User: The target is the bacterial glycine cleavage system H protein.

Target sequence: MKKFAESHEYVIVEGNVGTVGISVGAADELGDITYVDLPEVGKEIKKGDAVCSVESVKSAGDIYSPVSGKIIEVNSDLEDAPEKINEDAEGEGWIYKIELSDESELDSLKDED

Starting binder sequence: PSRRDKRRFMGFLRFIFAKMEEGRSREELEEDARIFFERLPQLRGFSARIIREVIDLYDRRNQ

Co-folded model of the target and the binder:
Amino acid sequence: MKKFAESHEYVIVEGNVGTVGISVGAADELGDITYVDLPEVGKEIKKGDAVCSVESVKSAGDIYSPVSGKIIEVNSDLEDAPEKINEDAEGEGWIYKIELSDESELDSLKDED
Amino acid sequence: PSRRDKRRFMGFLRFIFAKMEEGRSREELEEDARIFFERLPQLRGFSARIIREVIDLYDRRNQ
């Protein structure tokens, strides 16, 4: 199941784990991505919190979590290859995985970006 | 320079090399650098000098 926030983050849900990143459209709007400020594994976050940031040559954007939970994994490939977000935003460009604390939060998210 | 700023610069350098492989003009690369260092003025100085040298070498090899 894939859902989108109004701020253009996505979450792909499998069981009680969500994979979070930015939509293809958001990546295109940022341009060529040069830096990702990855969050820390183990952090507890709430829906709507600014979790991390993504930067391009021309701009920067905060990532607001679409769901609440505990971060259990980050995509460390983005440290040296942030352009994977431009290449495959909704696949290899994933940013973090979160263990969901409130699955009802998915009901308010959009089906399409 | 901070660790984050070093990573920001390295990311920009990789971008520059990638665009050079795609054949981007000197003028376009200079505009990219202007925008980047305008957004991150703390990286002006040594990092900007490196980028200017890299663009100069690229331009000379294309002549």

Reply: All the structures and binding effects discussed here come from computation, not measurement.

User: In the first round, would the R7E/D32L/I35R variant outcompete the starting binder for the target?

Reply: No, it is predicted to lose badly. R7, on the binder's first helix, hydrogen-bonds to target Y35 and the backbone of V36, and packs against Y35 and E79. E7 keeps only the Y35 packing. On the second helix, R35 merely grazes target V57 and K58, which I35 packed against, and binder F36 loses its contact with V57. Binder position 32 only skims V57 with either side chain. An acid near target E79 and a base near target K58 could both be repelled, but the mutations come together, so their effects can't be separated. The starting design remains the incumbent.

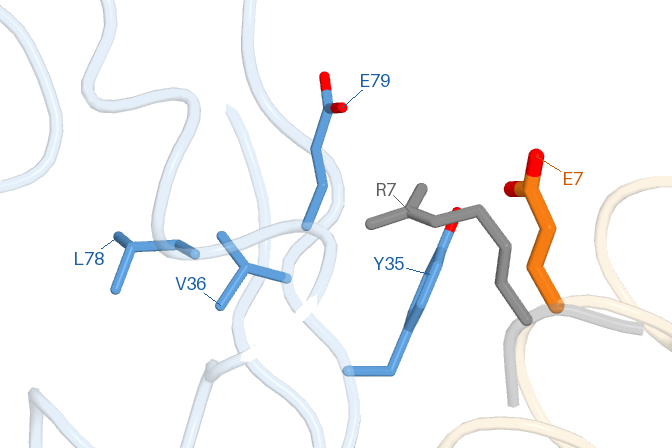
R7E beside target Y35, V36 and E79, with the old side chain in gray, the new one in orange and target residues in blue. The close-ups each come from a single predicted structure, whose polar contacts are dashed; only those that persist from model to model count as bonds in the text.

User: What would you expect R4Q/R8Y/F36D to do to the strength of binding, if anything?

Reply: Probably weaken it greatly. The variant has no reliable predicted placement, so only the old contacts can be read. Binder R4 and R8 both lie against target Y35 and form salt bridges, R4 with D37 and R8 with E55, while binder F36 packs against target V57. Removing two positive charges facing an acidic surface and putting a carboxylate beside a valine could each be costly.

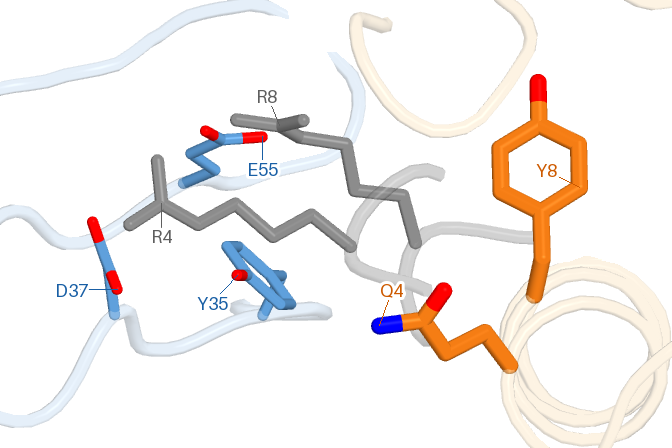
R8Y and R4Q, overlaid on the earlier design's pose, with target Y35, D37 and E55.

User: How's binding affected by R7L?

Reply: Positively, in the prediction. L7 still packs against target Y35, though it gives up the arginine's hydrogen bonds and its contact with E79. Binder R3 now forms a salt bridge with target E79, and binder R8 keeps its bridge to E55 while no longer packing against it. The old hydrogen bonds appear dispensable, and a nonpolar side chain may suit the tyrosine ring better. R7L is carried forward into the new incumbent.

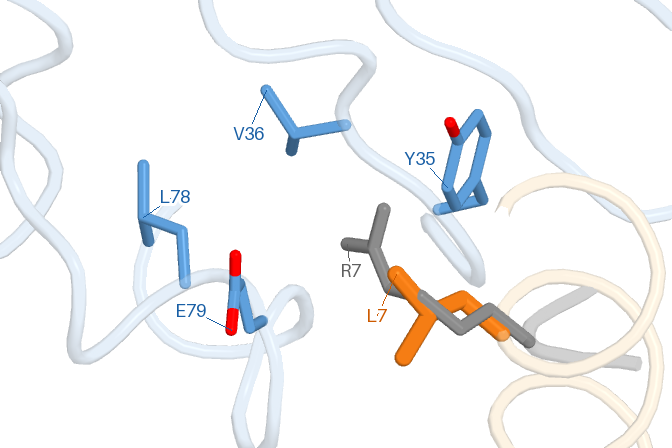
R7L with target Y35, V36 and E79.

User: Would F12L/R39Y/L40R outcompete the incumbent?

Reply: No, plausibly it would lose. R39, on the binder's second helix, forms a salt bridge with target E55 and hydrogen-bonds to the backbone of S56 and V57. Y39 only packs against K58. In the adjoining binder loop, R40 takes over the bridge and both backbone bonds, where L40 hardly reached E55. Meanwhile, binder F12's packing on target V57 gives way to L12 brushing T34. Either the relocated arginine is an imperfect substitute or the lost aromatic contact matters, or both.

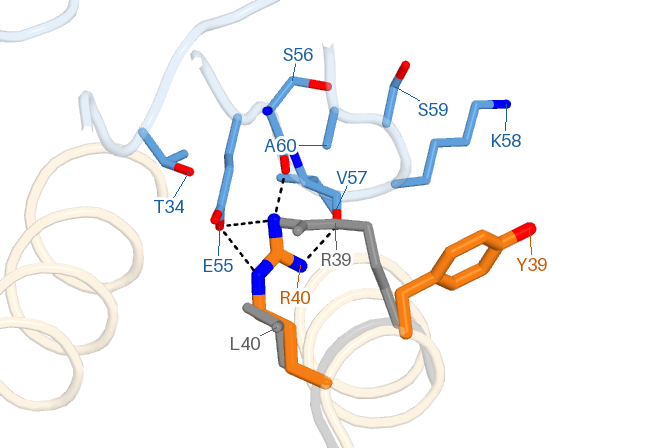
R39Y and L40R with target E55, S56, V57 and K58.

User: What should R8Y/R14N/F36Y do to binding strength?

Reply: Probably reduce it sharply, and the modelled docking becomes too uncertain to describe. In the incumbent, binder R8 bridges to target E55 and packs against Y35, R14 hydrogen-bonds to the backbone of target E79 and D80, and F36 only grazes target V57. Neither tyrosine nor the short asparagine supplies a positive charge, so losing the two arginines is a reasonable suspect, though no mutation is isolated.

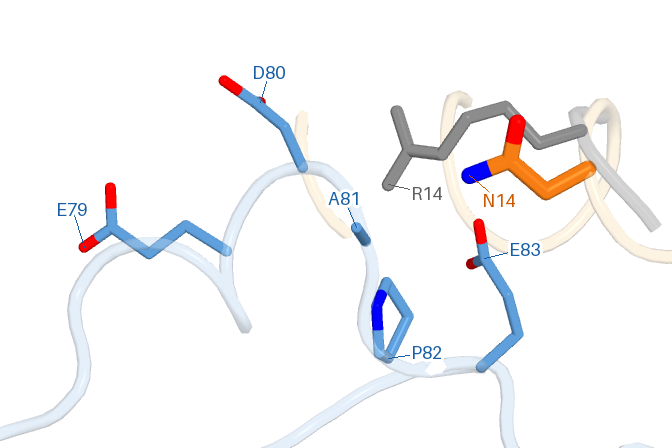
R14N, overlaid on the earlier design's pose, with target E79, D80 and E83.

User: How's binding affected by M10R/F15V/D32Y?

Reply: It is predicted to improve. On the binder's first helix, M10 had no consistent contact, whereas R10 forms a salt bridge with target D80. V15 keeps the phenylalanine's packing against target D32 and V57 but no longer reaches T34. Binder Y32 only skims target D32 and V57, and binder L7 gains packing against target E79. The added bridge and the removal of an acid near an acidic surface may both help, but the credit belongs to the set. All three mutations join the incumbent.

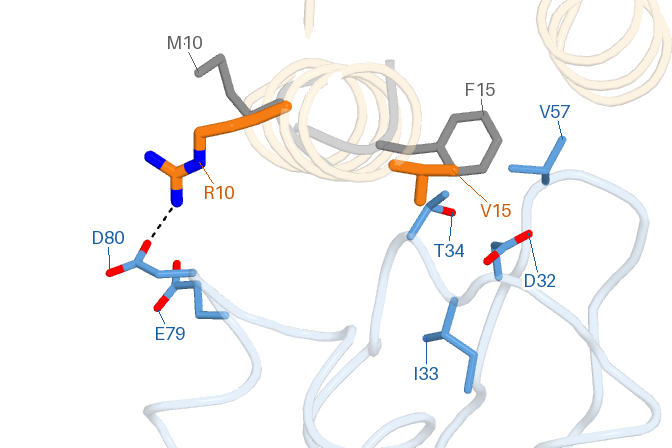
F15V and M10R with target D32, T34, V57 and D80.

User: Would the F17L variant outcompete the incumbent?

Reply: Plausibly not; they look evenly matched. Binder position 17 is on the first helix, but neither side chain makes a lasting contact with the target, which probably explains the indifference. The incumbent keeps F17.

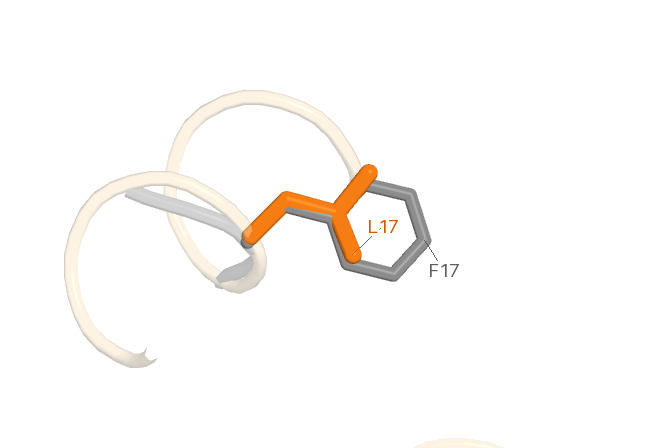
F17L, with no target residue near enough to be drawn.

User: What do you expect from R4Q/F12M/I35T?

Reply: Probably weaker binding. Each new binder residue keeps its predecessor's partners: Q4 packs against target Y35, M12 against V57, and T35 against V57 and K58. Binder R8 even regains packing on target E55, so the contacts don't explain the decline. A lost charge, a lost ring or the more polar, less helix-friendly threonine might contribute. None is kept.

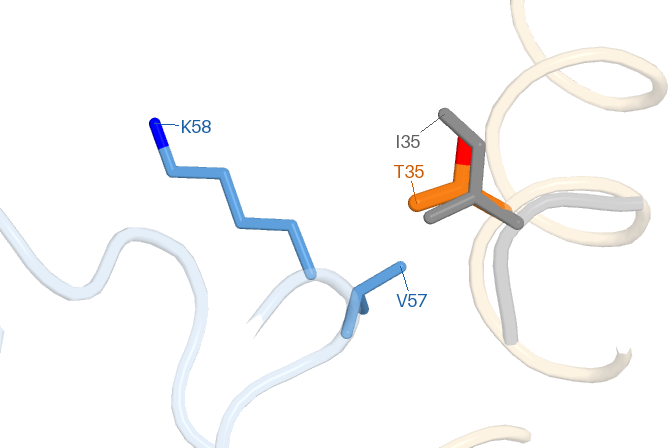
I35T with target V57 and K58.

User: How does binding respond to R8I/Y32L/R39V?

Reply: Very negatively, by prediction, with no dependable bound arrangement. Binder R8 and R39 both form salt bridges with target E55 in the incumbent, and these nonpolar replacements can supply neither those nor R39's backbone hydrogen bonds. Binder Y32 was only at the fringe of the interface, so the arginines seem the likelier cause.

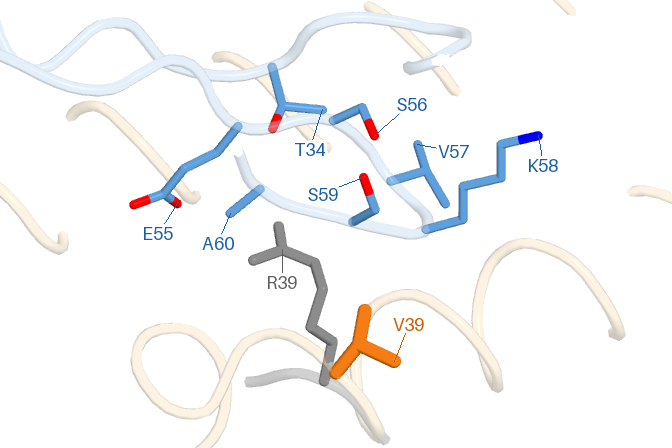
R39V, overlaid on the earlier design's pose, with target E55, S56, V57 and S59.

User: Would R14N/V15E/R39T beat the incumbent for the target?

Reply: No, it would plausibly fall far behind, and its position on the target can't be predicted with confidence. The mutations remove binder R14's salt bridge to target E83 and hydrogen bond to the D80 backbone, along with R39's network around target E55. They also put an acid at binder position 15, which packs against target D32 and V57 in the incumbent. Any of these could hurt.

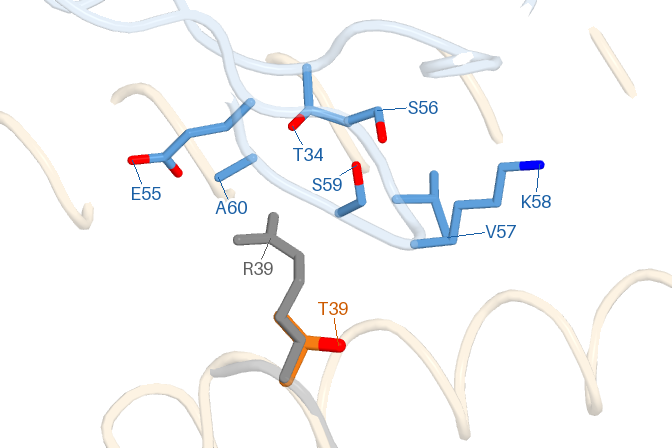
R39T, overlaid on the earlier design's pose, with target E55, S56, V57 and S59.

User: What would you expect Y32L/I35M/F37Y to do to binding?

Reply: Probably strengthen it. All three sit on the binder's second helix. L32 packs against target V57, which Y32 only brushed. M35 keeps the V57 contact but drops K58, and binder F36 stops packing against V57. Position 37 has no stable target contact before or after. Leucine and methionine may fit around the valine better together, although L32 also appeared in two losing combinations and is never tested alone. The whole set is carried forward.

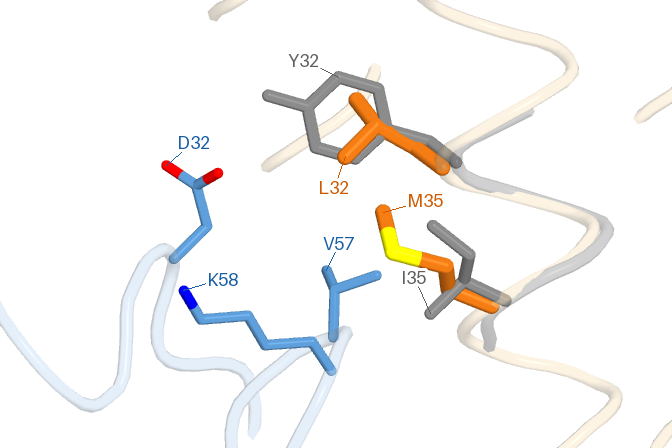
I35M and Y32L with target D32, V57 and K58.

User: How's binding affected by L7V/M35P/R39T?

Reply: It is predicted to suffer heavily, and no trustworthy pose emerges. Binder L7 packs against target Y35 and E79, which a shorter valine may struggle to reach. Proline is likely to disrupt the second helix just where M35 meets target V57, and threonine lacks R39's reach and charge for target E55. The damage can't be apportioned.

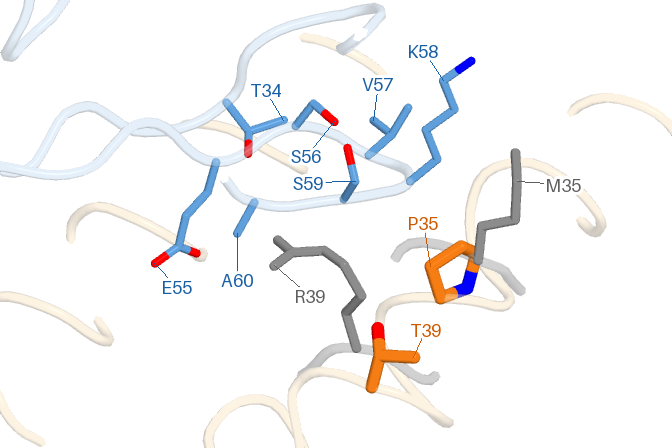
R39T and M35P with target E55, S56, V57 and K58.

User: Would V15R outcompete the incumbent?

Reply: No, it is expected to lose by a wide margin. Binder V15 packs against target D32 and V57. R15 still packs against D32 and adds a salt bridge to it, a hydrogen bond to target N86 and packing on E83, but it leaves V57. Both phenylalanine and valine covered V57 from here, so the new polar contacts apparently don't repay the loss of that nonpolar cover.

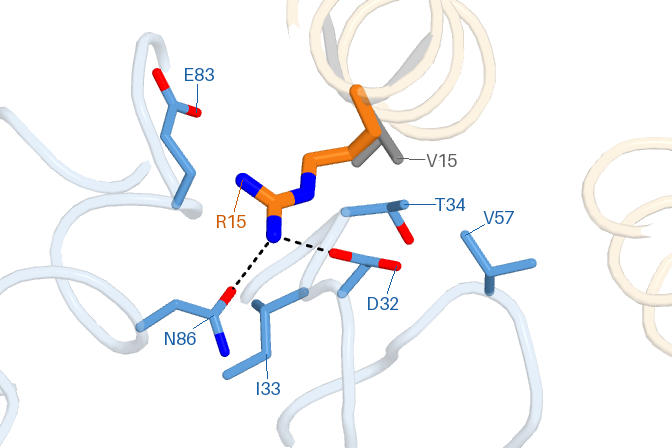
V15R with target D32, V57, E83 and N86.

User: What should R39V alone do to the strength of binding?

Reply: Probably weaken it a great deal. Binder V39 retains only the packing against target K58, losing the E55 salt bridge, the hydrogen bonds to the S56 and V57 backbone, and the contact with S59. Added packing from binder R8 on target E55 and binder M35 on target K58 doesn't compensate. This isolates R39 as important, and its loss may explain much of the decline in earlier combinations that replaced it.

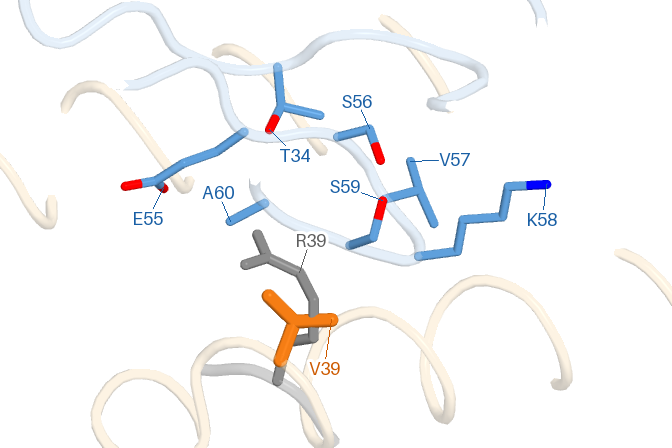
R39V with target E55, S56, V57, K58 and S59.

User: How's binding affected by R39Q?

Reply: Very negatively, according to the prediction. Binder Q39 hydrogen-bonds to the backbone of target S56 and S59, and binder M35 picks up target K58, but the E55 bridge, the V57 bond and the arginine's packing are gone. Polarity alone seems insufficient: the site appears to favor a long, charged side chain that can engage the acid and the backbone at once.

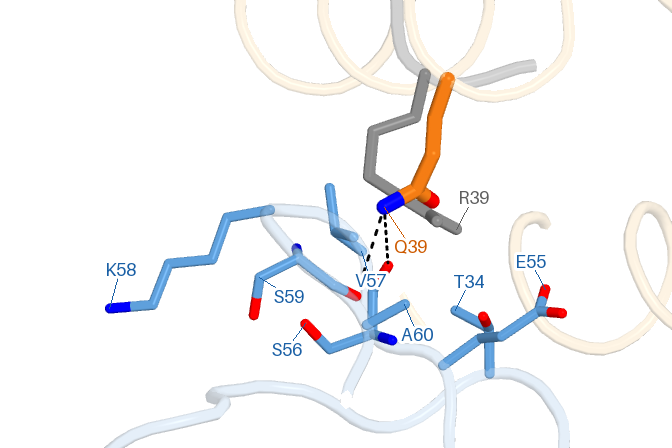
R39Q with target E55, S56, V57 and S59.

User: Would the R14K variant outcompete the incumbent?

Reply: Plausibly not; the two look about equal. Like the arginine, binder K14 hydrogen-bonds to the backbone of target D80 and forms a salt bridge with E83. Either long, basic side chain seems to serve, and the incumbent keeps R14.

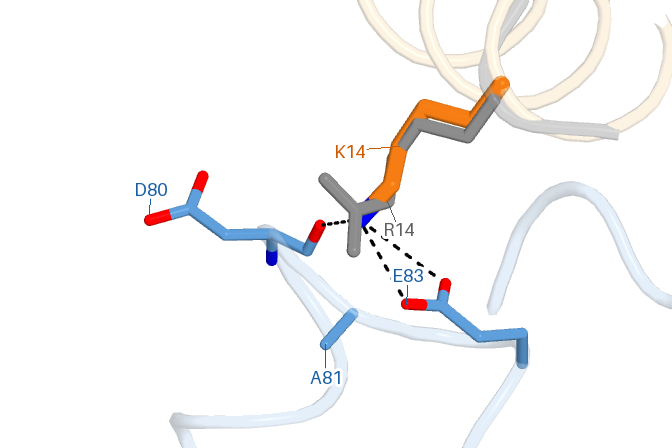
R14K with target D80, A81 and E83.

User: Which design is best overall, and what does this target want from a binder?

Reply: The best is the incumbent formed by Y32L/I35M/F37Y, which differs from the start by R7L/M10R/F15V/D32L/I35M/F37Y. It is predicted to bind far better than the starting design, with a confidently modelled interface.

Its sequence is: PSRRDKLRFRGFLRVIFAKMEEGRSREELEELARMFYERLPQLRGFSARIIREVIDLYDRRNQ

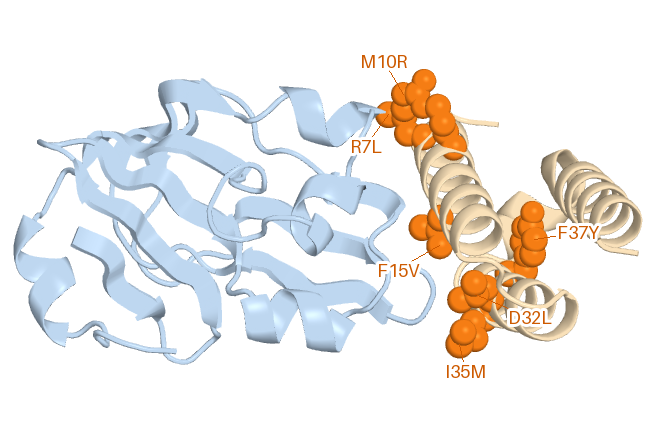
The whole final complex, with the target in pale blue, the binder in pale orange and side chains that differ from the start as orange spheres.

The predictions favor nonpolar packing around target V57 and Y35, flanked by positive charges that meet the target's acids. Binder F12, V15, L32 and M35 surround V57, while binder L7, R4 and R8 lie against Y35, with leucine preferred to arginine at position 7.

The clearest requirement is arginine at binder position 39, engaging target E55 and the S56 and V57 backbone. Binder R8 also bridges to E55, and every variant replacing it fares much worse, though always alongside other mutations. The remaining bridges pair binder R3, R10, R14 and K19 with target E79, D80, E83 and D32, respectively. Lysine does about as well as arginine at binder position 14, and position 17 tolerates leucine.

The predictions argue most directly against replacing binder R39 or putting arginine at position 15, even though that adds a salt bridge. On the less direct evidence of combined mutations, they also disfavor acids at binder positions 7, 15 and 36, proline in the second helix, and trading away the nonpolar cover of target V57.